# Side-chain changes in an antibody Fv modelled against YneJ

The target was the transcriptional regulator YneJ from Gammaproteobacteria.

Target sequence: MDLTQLEMFNAVAEAGSITQAAAKVHRVPSNLTTRLRQLETELGVDLFIRENQRLRLSPAGHNFYAIANKFSR

Starting Fv, numbered sequentially along each chain: VH: QVQLQQSGPRLVRPSQTLSLTCAISGDSVNTNLVGWSWIRQSPSRGLEWLGRTLYLGGWYNKYAVSVESRITVNPDTSRNQFTLQLNSVTPEDTALYYCARIRHEDNNKAPFDYWGQGTLVTVSS VL: QSALTQPASVSGSPGQSITISCTGTSSNIGGGYYVHWYQQHPDKAPKVLLYETRPYSSGVSSRFSGSKSGNTASLTISGLQAEDQADYHCQSATPNRERVFGGGTKLTVL

In silico complex, binder last:
Amino acid sequence: MDLTQLEMFNAVAEAGSITQAAAKVHRVPSNLTTRLRQLETELGVDLFIRENQRLRLSPAGHNFYAIANKFSR
Amino acid sequence: QVQLQQSGPRLVRPSQTLSLTCAISGDSVNTNLVGWSWIRQSPSRGLEWLGRTLYLGGWYNKYAVSVESRITVNPDTSRNQFTLQLNSVTPEDTALYYCARIRHEDNNKAPFDYWGQGTLVTVSS
Amino acid sequence: QSALTQPASVSGSPGQSITISCTGTSSNIGGGYYVHWYQQHPDKAPKVLLYETRPYSSGVSSRFSGSKSGNTASLTISGLQAEDQADYHCQSATPNRERVFGGGTKLTVL
Repeated sequence: MDLTQLEMFNAVAEAGSITQAAAKVHRVPSNLTTRLRQLETELGVDLFIRENQRLRLSPAGHNFYAIANKFSR
Repeated sequence: QVQLQQSGPRLVRPSQTLSLTCAISGDSVNTNLVGWSWIRQSPSRGLEWLGRTLYLGGWYNKYAVSVESRITVNPDTSRNQFTLQLNSVTPEDTALYYCARIRHEDNNKAPFDYWGQGTLVTVSS
Repeated sequence: QSALTQPASVSGSPGQSITISCTGTSSNIGGGYYVHWYQQHPDKAPKVLLYETRPYSSGVSSRFSGSKSGNTASLTISGLQAEDQADYHCQSATPNRERVFGGGTKLTVL
């Protein structure tokens, strides 16, 4: 797991918003969107569900969050 | 040491179903963030990824659009293996078939790090 | 045909350096997706060679290196040796969550 990708994933999971997460990790929103899309493409699963411009973890996203943060320390 | 051992018939008639098995040793098919793929190789098409199953607290499958209507990849935790089923085959499905692993746990940008030995399947009447 | 374009063949003499190109589109290599390289000797399965631009493991000689710019990735083999004679494949990913390969390049060591 790339630690930078994990930081970006966690920021979005916790904030529920690309804009808020991008501010938290000091990146532009479009860069963060691109990086999350690449992560989902490399894994081949949706980690987020988009509902009215808000992002929530999918079932795979919840499992990924739990597994990945076990090793982020 | 991870090893992938393939088995299955080498001759399949047109319109039938191609079925192959990949037995895993040195790893578990239900390891989180590990994907198990089928890839085929022919002179005309080179290497072609067909699909995979991924364990991430549950099973997630993804198939290449070119075969998505005909393919199924199934894990079997009791035998520690996974299978390919490709329905309605034609001579254009004649190829050398490989199973392969991607381990995302170390890096979400992972390559296919372990491959089976290959199975040449001929589709012919 | 192949989503990634490689030359069908390249050749070189022992001791020389050679480069194999792999050209995609803005949808794969040009979209920031990683490129991997595999070596395949006759009658053998492919073996991972490069992770992006670097040898995948300590078992891969540092003579193998890669680069990526725009839509094109390259594999360079320095100090060419007879055992480098093999087929070489590049592989990337797409927004459709598929893995895509180049058509392969046959390297002949003269």

All structures and effects on binding described here were computed predictions, not laboratory measurements.

## Step 1: light-chain P95V/R99P

Light-chain P95 grazed target T41, while R99 formed a salt bridge and a hydrogen bond with target E42. All told, the P95V/R99P variant was predicted to bind far more weakly than the starting design. It could not be placed reliably on the target. Proline cannot replace arginine's polar contacts and may have distorted the loop, although the two changes were not separated.

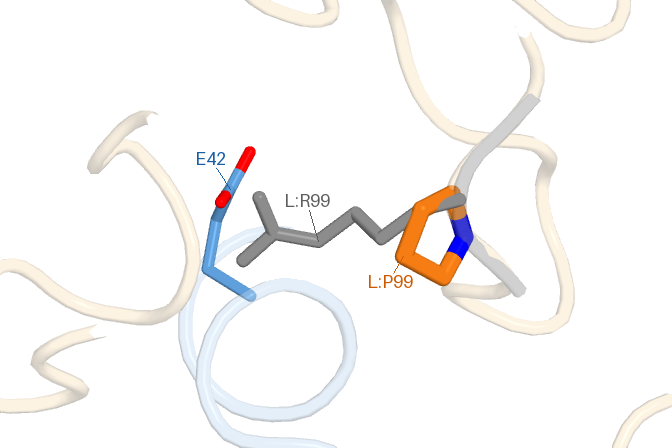
Light-chain R99P overlaid on the earlier pose near target E42, with the old side chain gray, the new orange and the target blue. In every panel, a dashed line is a polar contact in that particular model; the text follows the consensus of the predictions, so the two can differ.

## Step 2: light-chain R97K

Light-chain R97 lay against target E40, T41 and G44, forming salt bridges with E40 and D46. Variant R97K was predicted to enhance affinity and became the running best. Lysine kept only the D46 bridge and contacted target E40, G44, V45 and D46, while heavy-chain Y60 gained a hydrogen bond to target N63. The smaller cationic group may have fitted this acidic patch better.

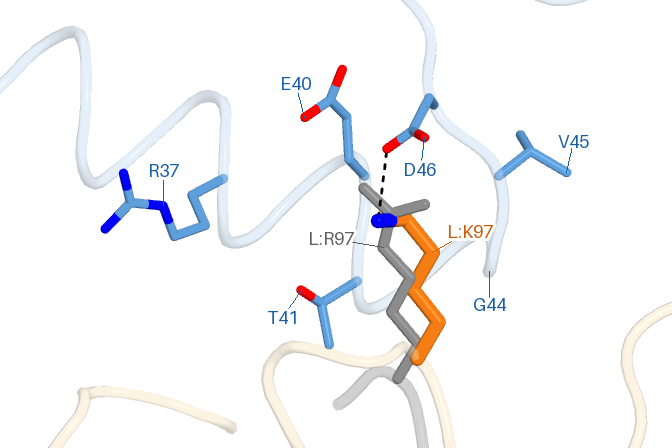
Light-chain R97K with target E40, T41, G44, V45 and D46.

## Step 3: heavy-chain H104S

Heavy-chain H104 rested on target E42 and L43 and hydrogen-bonded to the backbones of M1 and E42. When introduced into the running best, H104S greatly impaired predicted binding. No dependable complex emerged, and serine was probably too short to cover the same surface.

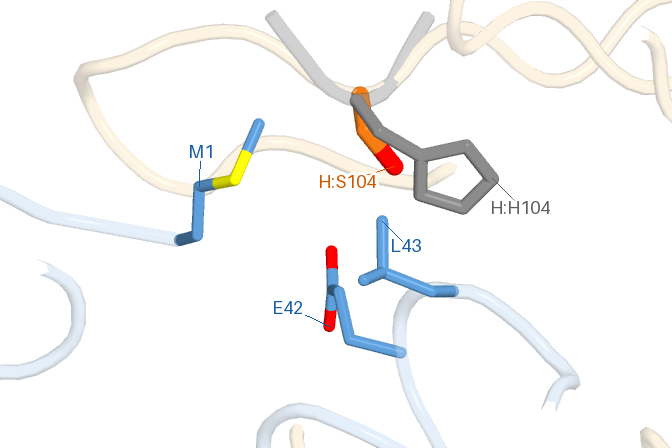
Heavy-chain H104S with target M1, E42 and L43.

## Step 4: light-chain T94D/P95S

Light-chain T94 and P95 only brushed target T41. Carrying T94D/P95S, the binder improved on the running best in modelled binding, and both changes were kept. The new residues remained peripheral, so their own contacts did not explain the gain. Light-chain G31 and Y33 acquired hydrogen bonds to target R37, suggesting an indirect adjustment of the loops.

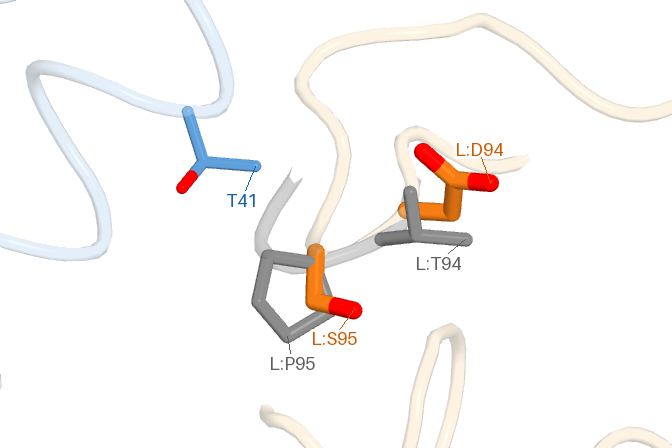
Light-chain T94D/P95S beside target T41.

## Step 5: heavy-chain Y60M/E105I

Heavy-chain Y60 covered target V45 and A60 and hydrogen-bonded to N63 and the A60 backbone; heavy-chain E105 touched target F71. Once Y60M/E105I was introduced, the Fv became a weaker predicted binder than the running best. Methionine kept the packing but neither hydrogen bond, while isoleucine retained target F71 and added a backbone bond to M1. Losing tyrosine's hydroxyl was a plausible cause, though it was not isolated.

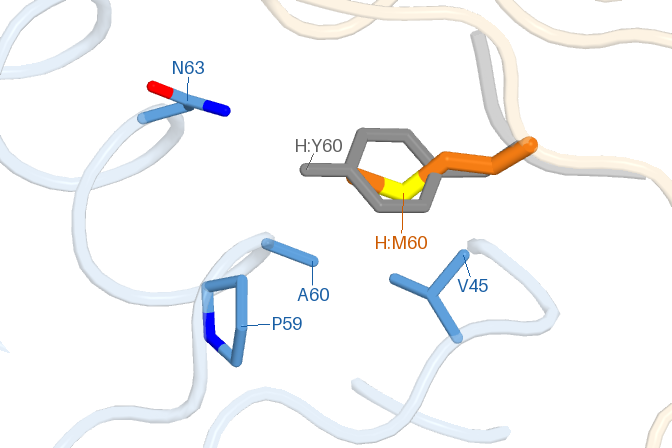
Heavy-chain Y60M with target V45, P59, A60 and N63.

## Step 6: heavy-chain Y60K

Heavy-chain Y60K replaced the same tyrosine, which contacted target V45, A60 and N63. Relative to the running best, it was predicted to be highly detrimental. The binding arrangement became uncertain. A flexible, charged side chain probably substituted poorly for a ring that combined nonpolar packing with a precisely placed hydroxyl.

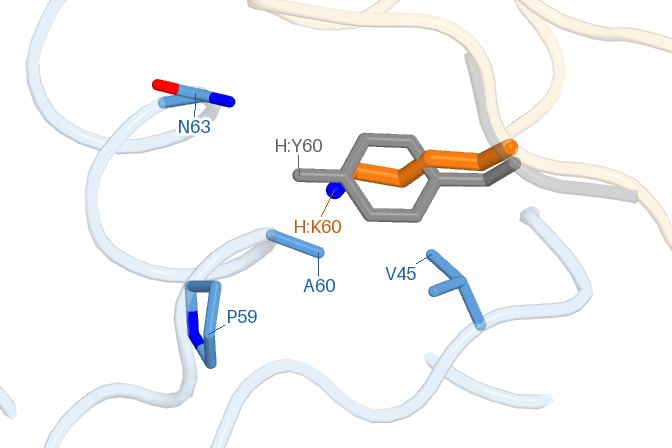
Heavy-chain Y60K overlaid on the earlier pose near target V45, P59, A60 and N63.

## Step 7: heavy-chain L33W/L54T

Heavy-chain L33 sat against target F64 and I67, and heavy-chain L54 against target L43. Overall, the L33W/L54T variant was computed to bind much more weakly than the running best. It had no reliable placement. Tryptophan may have crowded the target helix, threonine may have given up hydrophobic contact, or both.

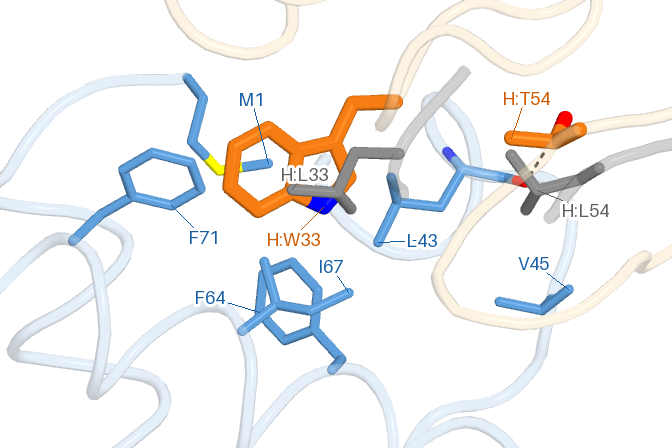
Heavy-chain L33W/L54T with target L43, V45, F64, I67 and F71.

## Step 8: heavy-chain E105F/D106I

Heavy-chain E105 contacted target F71, whereas heavy-chain D106 scarcely reached target M1. Variant E105F/D106I was modelled as affinity-enhancing and became the running best. Isoleucine settled against target L6 and F71, while phenylalanine only skimmed M1 and F71. Heavy-chain N108 gained a backbone bond to target M1. The nonpolar patch plausibly favored a hydrophobic partner, although this step alone could not apportion the credit.

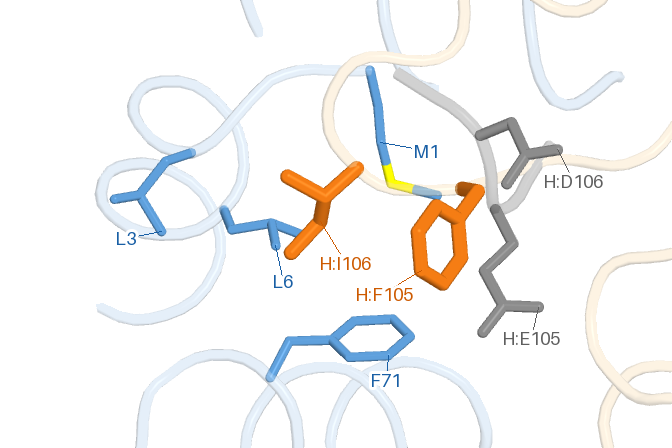
Heavy-chain E105F/D106I near target M1, L3, L6 and F71, with the old binder overlaid on the new pose.

## Step 9: heavy-chain F105E

Heavy-chain F105, marginally in contact with target M1 and F71, was returned to glutamate. In this binder, F105E had little effect on predicted binding, and the running best kept phenylalanine. Glutamate merely grazed target M1. This tolerance pointed to D106I as the main source of the preceding gain.

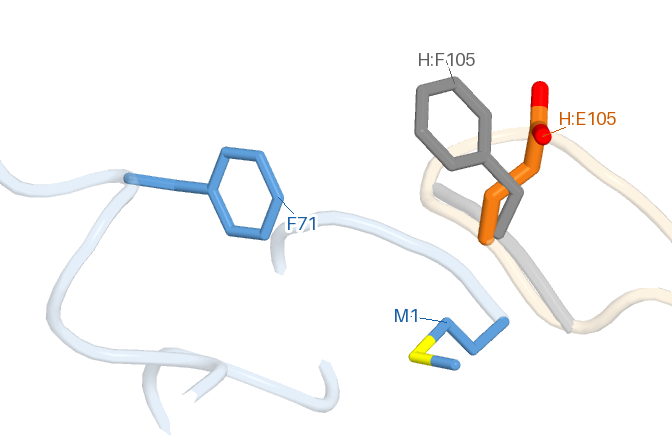
Heavy-chain F105E with target M1 and F71.

## Step 10: light-chain Y33E

Light-chain Y33 lay across target Q38 and T41. With Y33E, modelled binding was severely impaired relative to the running best. Glutamate made no persistent contact, and neighboring light-chain Y34 lost its hold on target E42. Removing the ring and placing negative charge near an acidic helix may both have contributed.

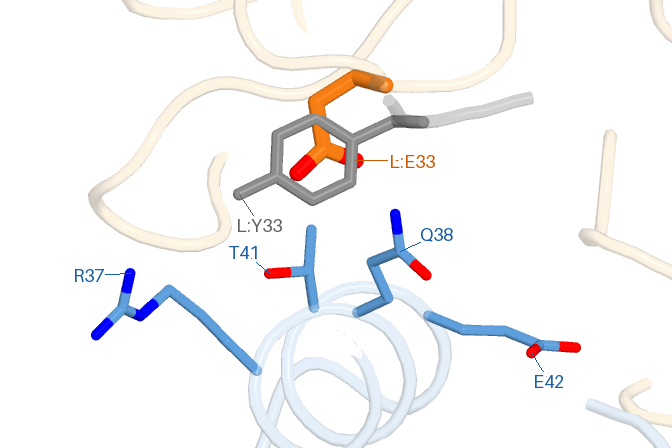
Light-chain Y33E with target R37, Q38, T41 and E42.

## Step 11: heavy-chain H104R/I106L

Heavy-chain H104 touched target L43, and heavy-chain I106 touched target L6 and F71. Once H104R/I106L was introduced, predicted binding became far weaker than in the running best. Arginine still met target L43, but leucine only brushed M1, and heavy-chain N107 lost its backbone bond to that residue. Isoleucine's branching may have mattered, though arginine's size and charge could also have disturbed the loop.

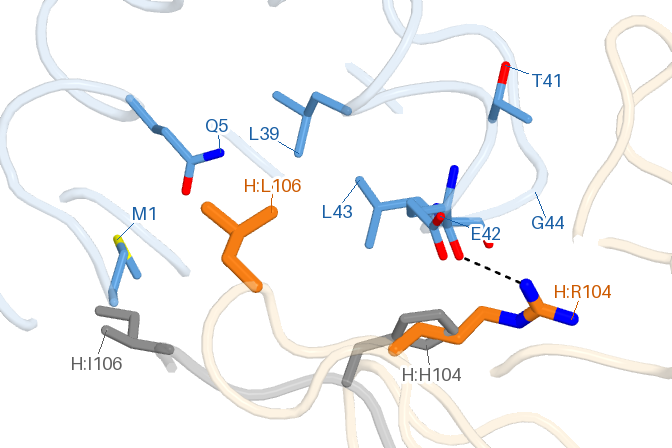
Heavy-chain H104R/I106L near target M1, Q5, E42 and L43, with the old binder overlaid on the new pose.

## Step 12: heavy-chain F105L/light-chain R99P

Heavy-chain F105 skimmed target M1 and F71, while light-chain R99 engaged the side chain and backbone of target E42. F105L/R99P was expected to be strongly detrimental relative to the running best. Leucine made a backbone bond to target M1, but proline had no lasting contact, and light-chain Y34 also let go of target E42. R99P was the likelier cause, given step 1 and the tolerance at heavy-chain position 105, but it was never tested alone.

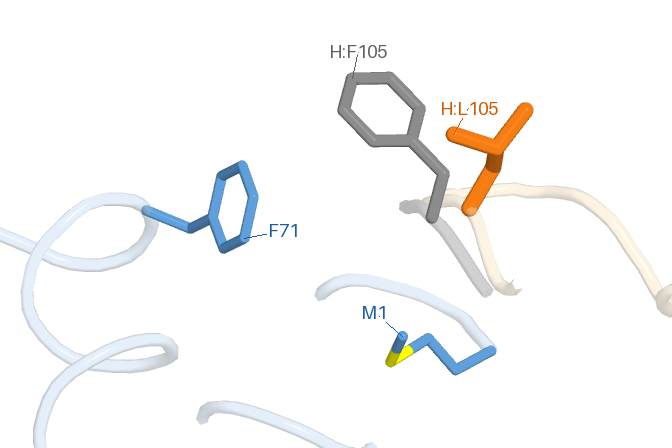
Heavy-chain F105L with target M1 and F71.

## Step 13: heavy-chain R52E

Heavy-chain R52 donated a hydrogen bond to the backbone of target G44. On balance, the R52E variant was predicted to bind about as well as the running best and was not carried forward. Glutamate hardly reached target L43, and light-chain R99 lost its salt bridge to target E42. New contacts elsewhere, with target M1, Q38 and T41, may have compensated.

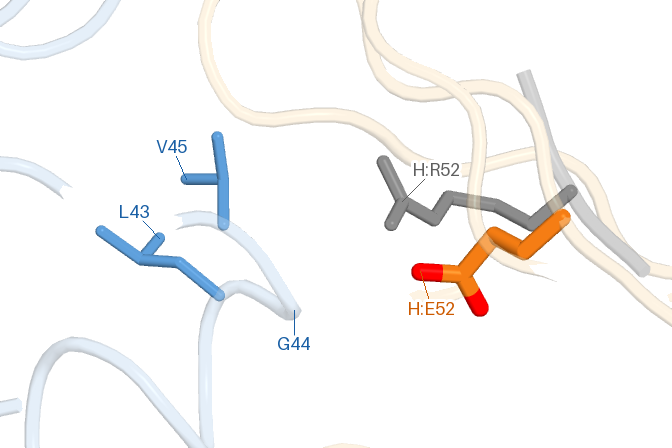
Heavy-chain R52E with target L43, G44 and V45.

## Step 14: heavy-chain L54T/light-chain G31Y

In the running best, heavy-chain L54 rested on target V45, and light-chain G31 grazed target R37 and Q38. Variant L54T/G31Y was predicted to lower affinity sharply. Tyrosine reached target T34 and R37, but threonine only brushed L43, and other heavy-chain contacts with target L6, G44 and N63 were lost. Both variants containing L54T fared poorly, suggesting a need for leucine's nonpolar bulk, although each carried a second change.

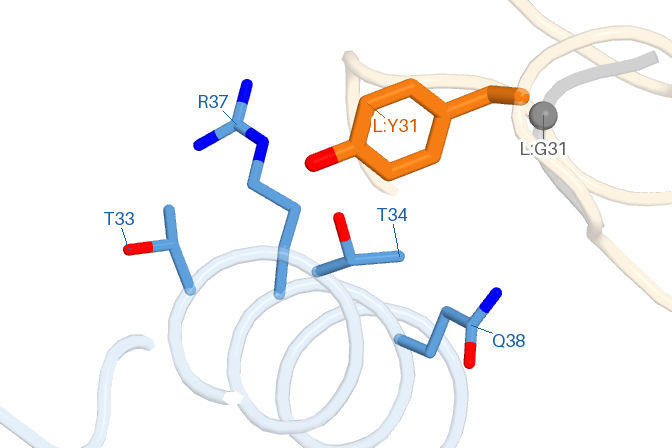
Light-chain G31Y with target T33, T34, R37 and Q38.

## Step 15: heavy-chain N32M/Y60L

Heavy-chain N32 touched target I67, and heavy-chain Y60 engaged target V45, A60 and N63. When introduced into the running best, N32M/Y60L severely impaired computed binding. No trustworthy complex was obtained. Leucine lacks tyrosine's ring and hydroxyl, which could explain the loss, but a contribution from N32M was not excluded.

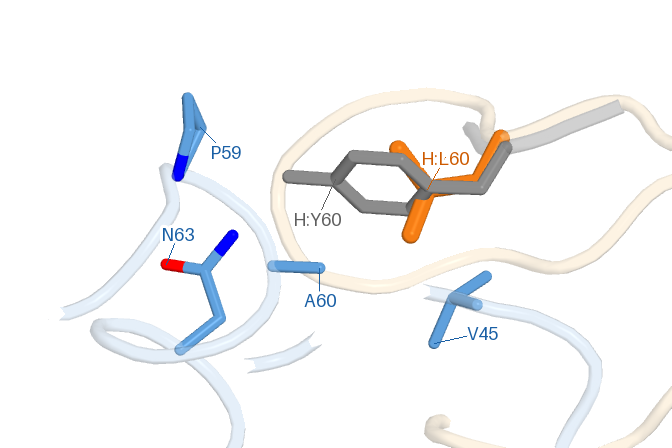
Heavy-chain Y60L overlaid on the earlier pose near target V45, P59, A60 and N63.

## Step 16: heavy-chain I106D/light-chain K97R

Heavy-chain I106 contacted target L6 and F71, while light-chain K97 lay along target E40, G44, V45 and D46. Carrying I106D/K97R, which restored both starting residues, the binder fell below the running best in predicted binding. Aspartate made no stable contact. Arginine kept the salt bridge to target D46 but shifted its packing from V45 and D46 to T41. The loss was consistent with undoing two earlier gains, in unknown proportions.

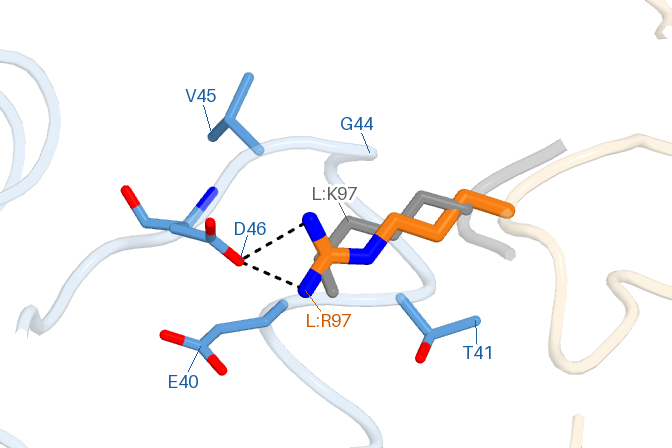
Light-chain K97R with target E40, T41, G44, V45 and D46.

## Final design: heavy-chain E105F/D106I and light-chain T94D/P95S/R97K

The design from step 8 was the overall best, with a confidently modelled interface and far better predicted binding than the start.

Final sequence: VH: QVQLQQSGPRLVRPSQTLSLTCAISGDSVNTNLVGWSWIRQSPSRGLEWLGRTLYLGGWYNKYAVSVESRITVNPDTSRNQFTLQLNSVTPEDTALYYCARIRHFINNKAPFDYWGQGTLVTVSS VL: QSALTQPASVSGSPGQSITISCTGTSSNIGGGYYVHWYQQHPDKAPKVLLYETRPYSSGVSSRFSGSKSGNTASLTISGLQAEDQADYHCQSADSNKERVFGGGTKLTVL

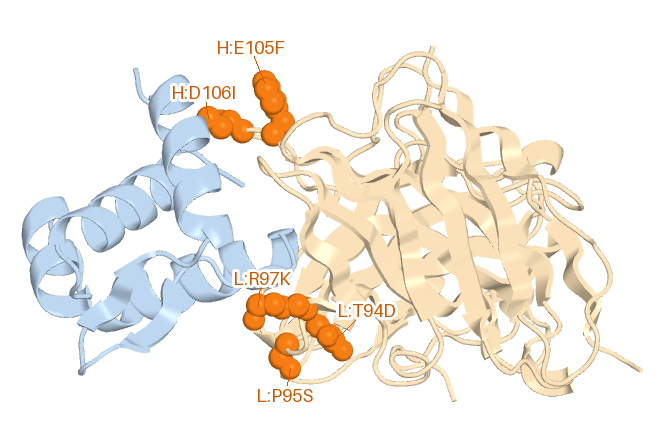
The whole final complex, with the target pale blue, the binder pale orange and side chains differing from the start as orange spheres.

In the heavy chain, the predictions favored isoleucine at 106 against target L6 and F71, histidine at 104 over target L43, and tyrosine at 60, combining packing and hydrogen bonds around target V45, A60 and N63. Paired changes also supported, less directly, leucines at 33 and 54 against the target's nonpolar surface. Positions 52 and 105 each tolerated glutamate.

In the light chain, the predictions favored lysine at 97 beside target D46, tyrosine at 33 across target Q38 and T41, and probably arginine at 99 near target E42, although its salt bridge appeared dispensable. D94 and S95 were favored as a pair despite little direct contact.

The predictions argued against serine at heavy-chain 104, replacing heavy-chain Y60, and acidic side chains at heavy-chain 106 or light-chain 33. On the evidence of paired changes alone, they also disfavored threonine at heavy-chain 54 and proline at light-chain 99.